The target, a DUF4019 domain-containing protein from a Myxococcales bacterium: MGSPSKLSPWSLCLILACSSCSASPPRHHPADAAAREWLALLDARRYGETWTEGSEQLRLGVSQEGWARALKGVHAESGAFEHRELHAIREMNRVRNLLEPGEFVIVQYESQYQKLPGVETLVLHHEGDAWRVSGYRVEPKMPWD

The starting design, a 73-residue minibinder: MKLELLKRGDKLYKYLKENSLFPSFEKYRFFLLYYEIQKEIEKIGSAEEALDSISDEDLEAFEKITKKLEKEQ

The predicted pose of the binder on its target:
């Protein structure tokens, strides 16, 4: 029993280190982790699931078919995803007042698609115990940036 | 005329950056055309000359998409 030939605590830690398997540098905001899980669906072109896994606000704001069609069209123009780096995380203290601090987080990535560099912006909403994507956009990186 | 179109594009760009939560092909196409115009302005250093160097076809496409998105807002 002294030998770690079975499921050792070290092996379990490696298996359970999903957050450490993230390519993200050390900003400990759960919204970054949630955004990256959602983006994995987007990068795999699972557009319907990106809608299903979105916030209630997203699902009420756009139909699943319309959402998937829009992203498919964008990706036809941008080409394949290549890589992204976390650029910023900003808590959206919408009023800088007391009532809804930290209910939204904006996560931005600098990304590279086959045809151009871009900026991806996600808005995440805290629903229950989870952060869920309420908005997404991608745009070319403008020359003045 | 071309400068007025650019002013409309600038206004729409700011609006979309601040208010758009949902992607669309039209919004993405607007951003691409707007990006190309801004690249030309930066290269030449004059908005008027840059707009004169852009093909009539591309300016017409930009005007059409700008007008469409303005109506949706």
């Amino acid at each position: 029993m002294g030998s770690p030939s079975k499921l050792s605590p070290w092996s379990l830690c490696l298996i359970l280190a999903c957050s450490s398997c993230s390519a993200s540098p050390p900003r400990h905001h759960p919204a970054d982790a949630a955004a990256r899980e959602w983006l994995a669906l987007l990068d795999a072109r699972r557009y319907g699931e990106t809608w299903t896994e979105g916030s209630e606000q997203l699902r009420l704001g756009v139909s699943q078919e319309g959402w998937a069609r829009a992203l498919k069209g964008v990706h036809a123009e941008s080409g394949a995803f290549e890589h992204r780096e976390l650029h910023a995380i900003r808590e959206m203290n919408r009023v800088r007042n007391l009532l809804e601090p930290g209910e939204f987080v904006i996560v931005q990535y600098e990304s590279q698609y086959q045809k151009l560099p871009g900026v991806e912006t996600l808005v995440l909403h805290h629903e229950g115990d989870a952060w869920r994507v309420s908005g997404y956009r991608v745009e070319p990186k403008m020359p003045w940036d | 005329m071309k400068l007025e179109l650019l002013k409309r594009g600038d206004k729409l760009y700011k609006y979309l950056k601040e208010n758009s939560l949902f992607p669309s092909f039209e919004k993405y196409r607007f951003f691409l055309l707007y990006y190309e115009i801004q690249k030309e302005i930066e290269k030449i250093g004059s908005a008027e000359e840059a707009l004169d160097s852009i093909s009539d076809e591309d300016l017409e496409a930009f005007e059409k998409i700008t007008k469409k998105l303005e109506k949706e807002q």

Let's begin with the site. On the target, it took in a helical surface including L58, W67, L71, V74 and E77, a strand from S134 to P140, and the tail ending in P143 and W144. The binder met it with its first two helices and the loop between them. Every structure and outcome here was computed, and no binding was measured.

Each mutant was compared with the parent, meaning the best design up to then. All substitutions were in the binder.

We start with P23->V/Y28->F, which improved the modelled interface. In the binder's loop, valine kept proline's contacts with the target's W67 and L71 and added a backbone hydrogen bond to its Y136, plausibly because valine has the amide hydrogen that proline lacks. In helix 2, F28 lay against the target's V74, E77 and V138, just as tyrosine had. The credit could not be divided, and both substitutions went into the new parent.

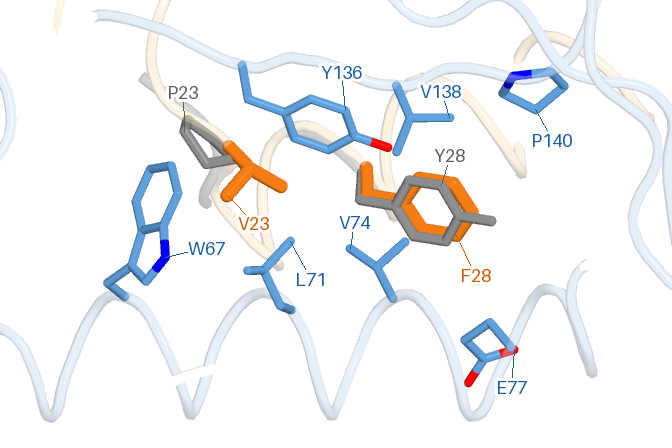
P23->V/Y28->F near target W67, L71, V74 and Y136, with the old binder laid onto the new pose; old side chains are gray, new ones orange and target residues blue. Only one of the repeated predictions is pictured each time, with dashes for its possible hydrogen bonds; a bond that most other predictions lack is treated as absent in the text.

With E18->V/V23->L, the modelled interface deteriorated. E18, in helix 1, had only grazed the target's I15, and valine found no lasting partner. The longer L23 reached the target's A70, but the binder's L21 lost its backbone bond to target Y136, and F22 left target L58. Leucine may have nudged the loop out of place.

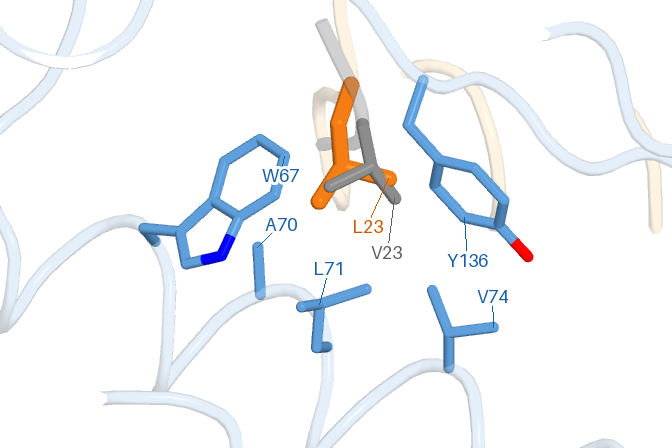
V23->L with target W67, A70, L71, V74 and Y136.

F22->T/Q38->I brought a large deterioration. The loop's F22 had covered the target's L58, G61, V62 and G135, while Q38 in helix 2 rested on its P143 and W144. The mutant could not be docked reliably. Small, polar threonine would cover that hydrophobic patch poorly, though either substitution could have been responsible.

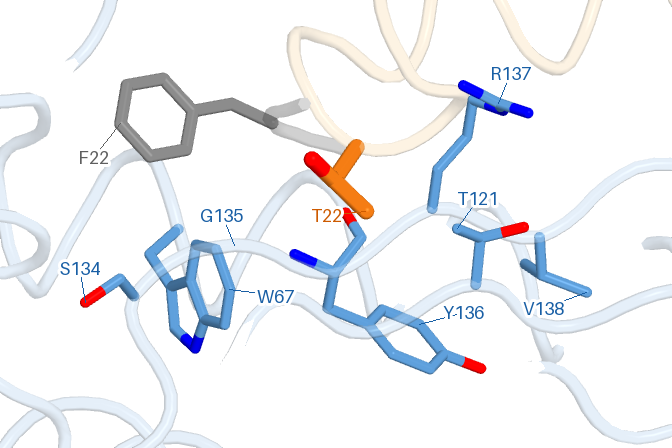
F22->T laid onto the parent's pose, near target W67, S134, G135 and Y136.

Next came F25->P/K39->R, and the modelled interface deteriorated. In helix 2, F25 had lain over the target's G73 and E77, whereas proline touched only A70. R39 made fuller contact with the target's P143 than lysine had. A glycine leaves room on a helix for a flat ring, and losing that fit may have been the cost.

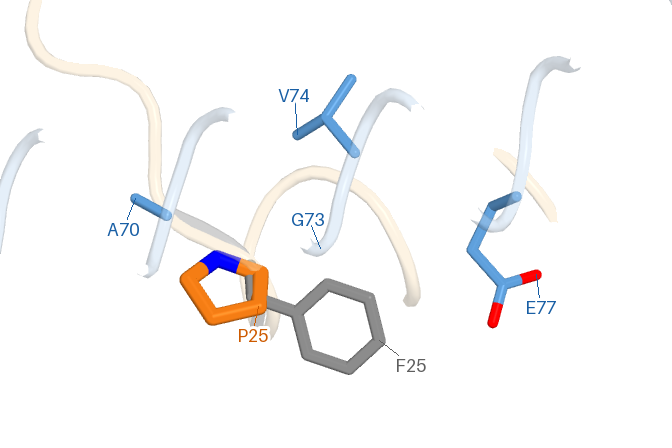
F25->P with target A70, G73, V74 and E77.

For K17->D/E18->I, the modelled interface deteriorated sharply. K17, in helix 1, had formed a salt bridge with the target's E139 while sitting near its positive R137. Aspartate reversed the arrangement, pairing with R137 and facing a like charge in E139, and kept the backbone hydrogen bond to R137. I18 made no persistent contact. With one salt bridge traded for another, the contacts did not explain so large a drop.

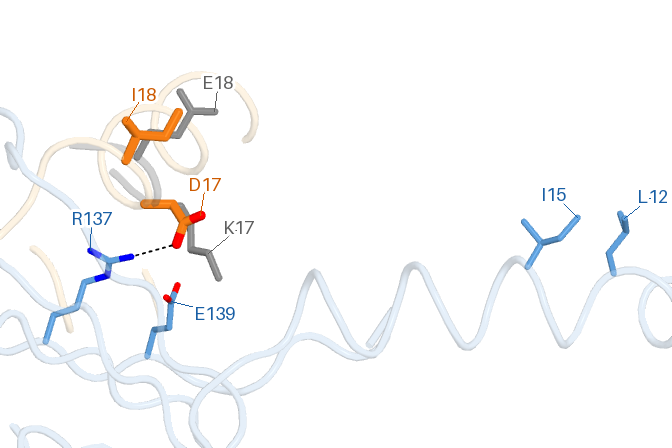
K17->D/E18->I with target L12, I15, R137 and E139.

K17->R/F22->L left the modelled interface essentially unchanged, and the parent stayed. R17 retained the backbone bond to the target's R137 but lost the bridge to E139. L22 only brushed the patch around the target's L58 and G61. Apparently neither that salt bridge nor an aromatic ring at 22 was indispensable.

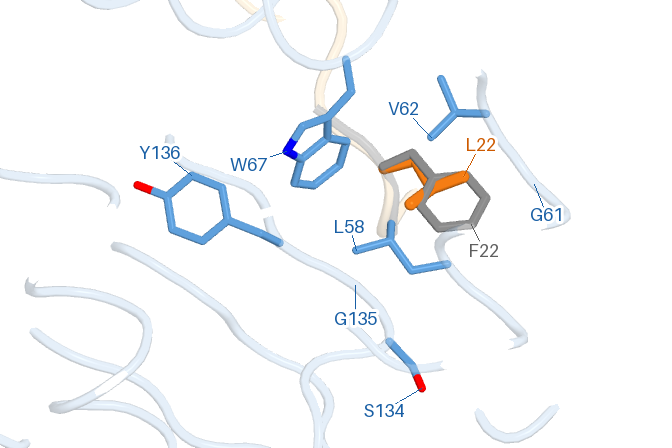
F22->L with target L58, G61, V62, W67 and G135.

Under F31->I/K39->R, the modelled interface deteriorated greatly. Both positions lay in helix 2, where F31 had leaned on the target's R137 and E139 and K39 had skimmed its P143. No trustworthy complex emerged. Isoleucine branches close to the backbone and might fit awkwardly against the target's strand, but R39 could not be cleared of blame.

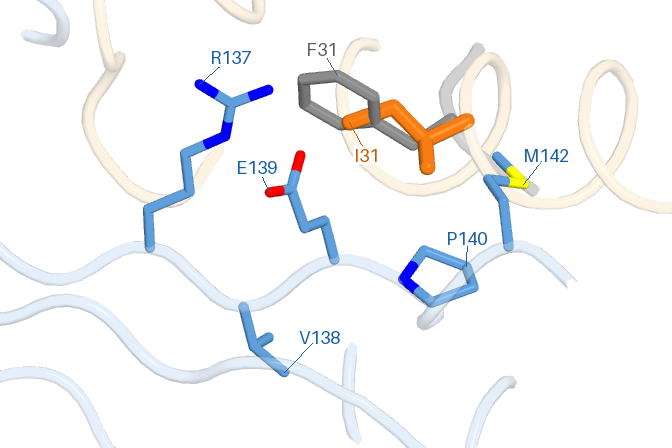
F31->I with target R137, V138, E139, P140 and M142.

V23->L/R29->N made the modelled interface deteriorate. L23 kept the target's L71 and the Y136 backbone bond, but exchanged W67 for A70. In helix 2, N29 gave up arginine's faint contact with the target's E77. Leucine at 23 had now fared worse with different partners, suggesting that the compact valine suited this spot better.

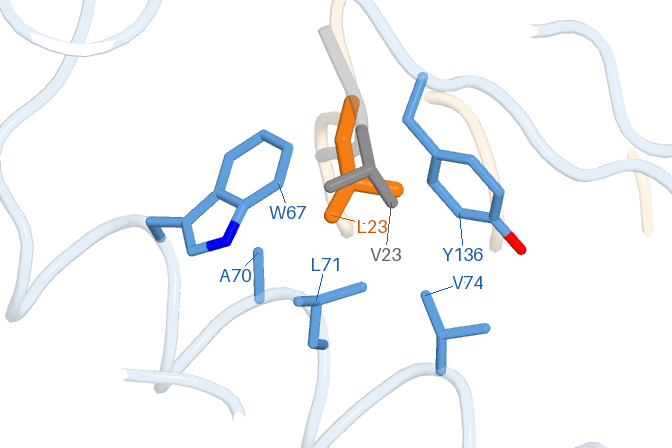
V23->L beside target W67, A70, L71 and Y136.

A steep deterioration of the modelled interface followed L21->P/E42->Q. In the loop, leucine had nestled against the target's L98 and V123. Proline lost both, although a backbone bond to Y136 survived. Q42 stayed on the target's P143 and added a hydrogen bond to its backbone. The lost hydrophobic contact seemed the likelier cause.

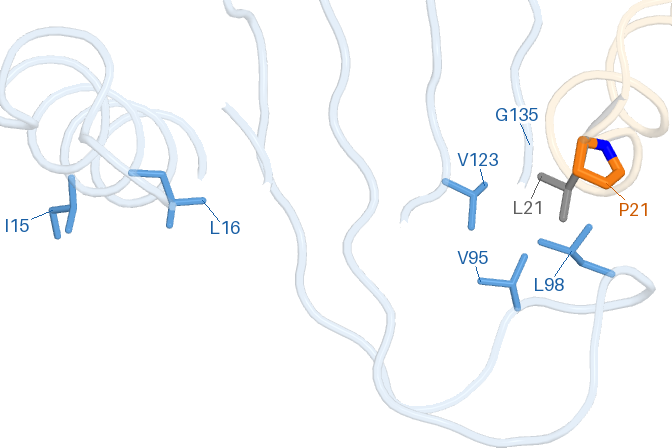
L21->P with target V95, L98, V123 and G135.

L21->G, on its own, also made the modelled interface deteriorate severely. Glycine removed the side chain that had met the target's L98 and V123, and the binder's placement became uncertain. As with proline, we can infer that this position needed a substantial hydrophobic group, though glycine may also have loosened the loop.

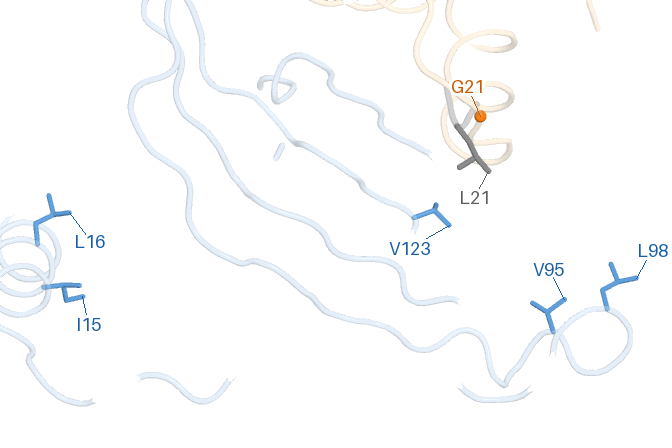
L21->G with target V95, L98 and V123.

With F28->Q, the modelled interface deteriorated markedly. Glutamine still touched the target's V74 and made a hydrogen bond to S78, but let go of E77 and V138. The binder's K17 also lost its salt bridge. The ring had spanned the target's helix and strand, and a flexible polar side chain was probably a poor replacement between those valines.

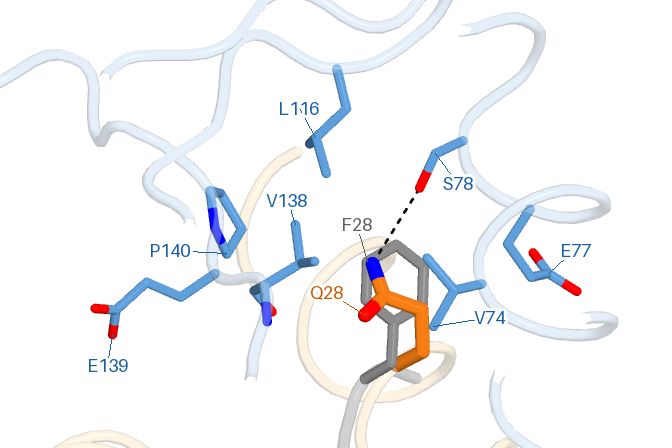
F28->Q with target V74, E77, S78 and V138.

Y35->L/A47->I caused a major deterioration too. From helix 2, Y35 had stretched along the target's P140, K141, M142 and P143, while A47 in helix 3 had no regular target partner. The new arrangement was too uncertain to read. Aromatic rings stack well on prolines, so leucine may have been inadequate, although I47 could have disturbed the binder's fold.

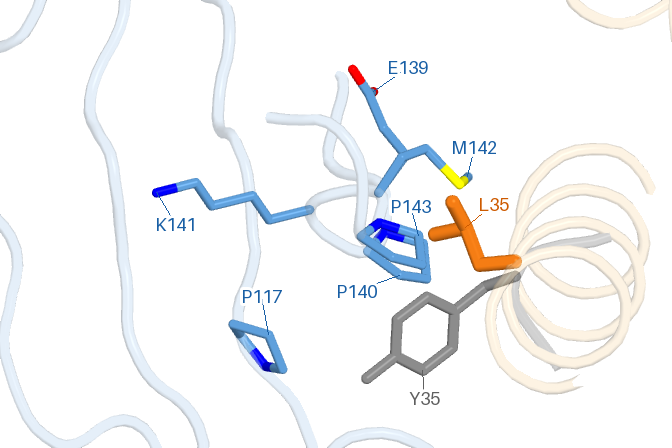
Y35->L laid onto the parent's pose, with target P140, K141, M142 and P143.

The modelled interface deteriorated heavily with E18->V/G45->A, which gave no dependable docking. E18 had scarcely met the target's I15, and G45, in a binder loop, had no stable target contact, so the contacts offered little explanation. Alanine may have strained a turn. Every mutant replacing E18 had fared worse, but none had changed it alone.

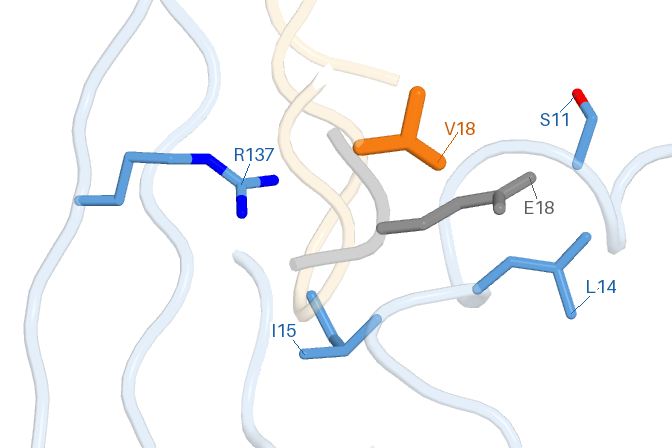
E18->V laid onto the parent's pose, with target S11, L14, I15 and R137.

For Y34->R/E42->Y, the deterioration was again large. Y34, in helix 2, had sat against the target's M142 and W144, and E42 against its P143. The prediction settled on no convincing complex. A charged arginine might suit those hydrophobic partners poorly, or tyrosine might crowd the proline.

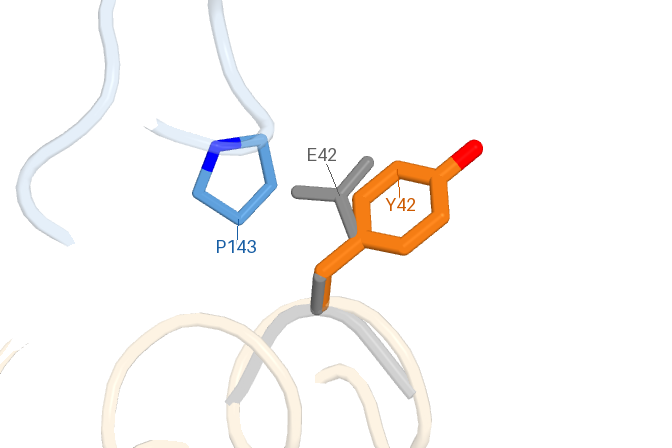
E42->Y laid onto the parent's pose, with target P143.

Then came L21->Y/L33->K, and the modelled interface improved. Tyrosine kept the target's V123 and the Y136 backbone bond, and reached V95 and T121 in place of L98. Position 33, in helix 2, stayed clear of the target before and after. The broader ring was the more plausible contributor, though lysine may have suited the binder's own surface. Both were carried forward.

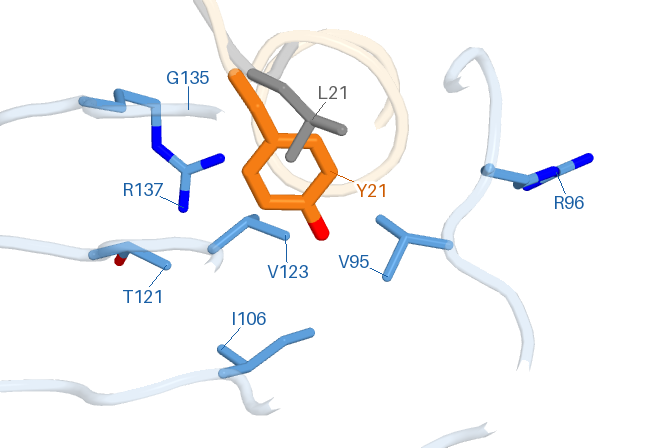
L21->Y with target V95, T121, V123 and G135.

F31->A improved the modelled interface further and joined the parent. Where phenylalanine had pressed on the target's R137 and E139, alanine just skimmed E139, P140 and M142. Notice the neighbours, though: the binder's F28 gained target E139 and L32 regained target P140, while K39 left P143. Removing bulk seemingly let helix 2 settle against the strand, which would also fit the earlier result with isoleucine.

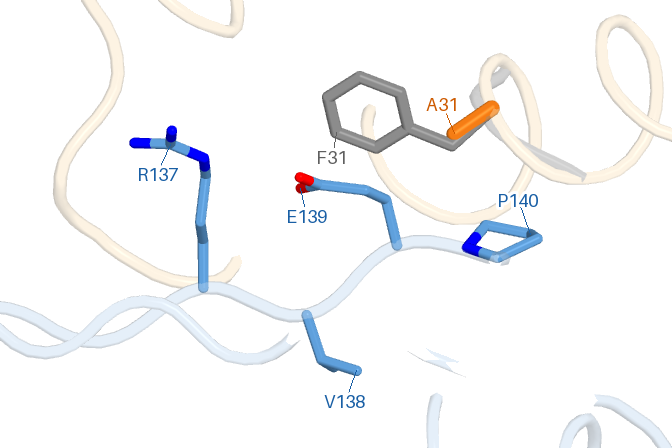
F31->A with target R137, V138, E139 and P140.

With A31->F/K67->D, the modelled interface deteriorated. The restored ring returned to the target's R137 and E139, and the binder's F28 lost E139 again. Position 67, in helix 4, remained off the interface. This supported a preference for a small residue at 31, although the charge reversal could have contributed.

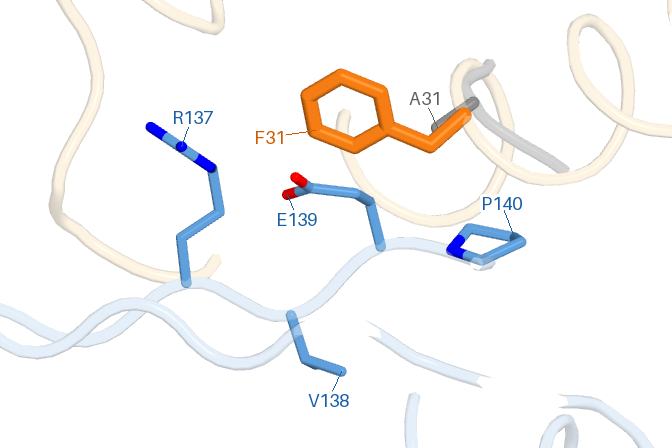
A31->F with target R137, V138, E139 and P140.

A47->V made no appreciable difference to the modelled interface, and the parent was retained. Neither side chain engaged the target from helix 3. The tolerance of valine here hinted that Y35->L had been the more damaging half of the earlier pair, though isoleucine is larger still.

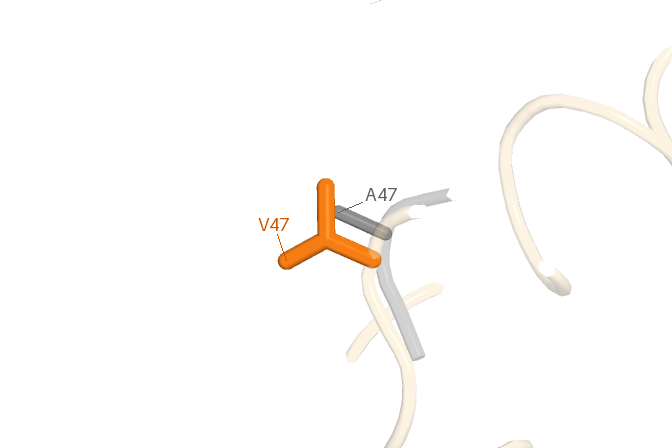
A47->V, with no target residue near enough to be drawn.

The best design overall therefore carried L21->Y/P23->V/Y28->F/F31->A/L33->K. Its modelled interface was confidently predicted and greatly improved over the start.

Its sequence: MKLELLKRGDKLYKYLKENSYFVSFEKFRFALKYYEIQKEIEKIGSAEEALDSISDEDLEAFEKITKKLEKEQ

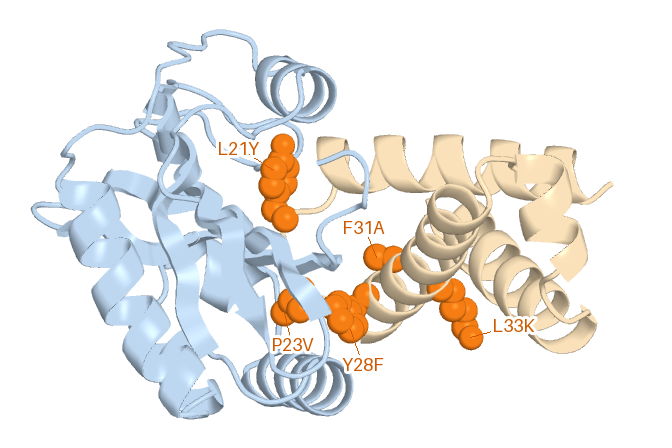
The final complex, with the target pale blue, the binder pale orange and side chains that differ from the start as orange spheres.

So what does this target want? The predictions favored a binder loop that paired its backbone with the target's Y136 at positions 21 and 23. They favored a large hydrophobic side chain at 21, with tyrosine against the target's V95 and V123, phenylalanine or leucine at 22 near its L58, and a compact valine at 23 against its W67 and L71. In helix 1, lysine or arginine at 17 preserved the backbone bond to the target's R137.

Along helix 2, the clearest predicted preferences were a ring at 28, between the target's V74 and V138, and a small residue at 31. The best design also kept aromatics at 25, over the target's G73, and at 34 and 35, along its tail, though these were only tested in paired substitutions.

The predictions argued against glycine or proline at 21, glutamine at 28 and bulk at 31, and less firmly against aspartate at 17, threonine at 22, leucine at 23 and replacing E18. Above all, they favored side chains that fitted the surface, since a new hydrogen bond did not make up for lost hydrophobic contact.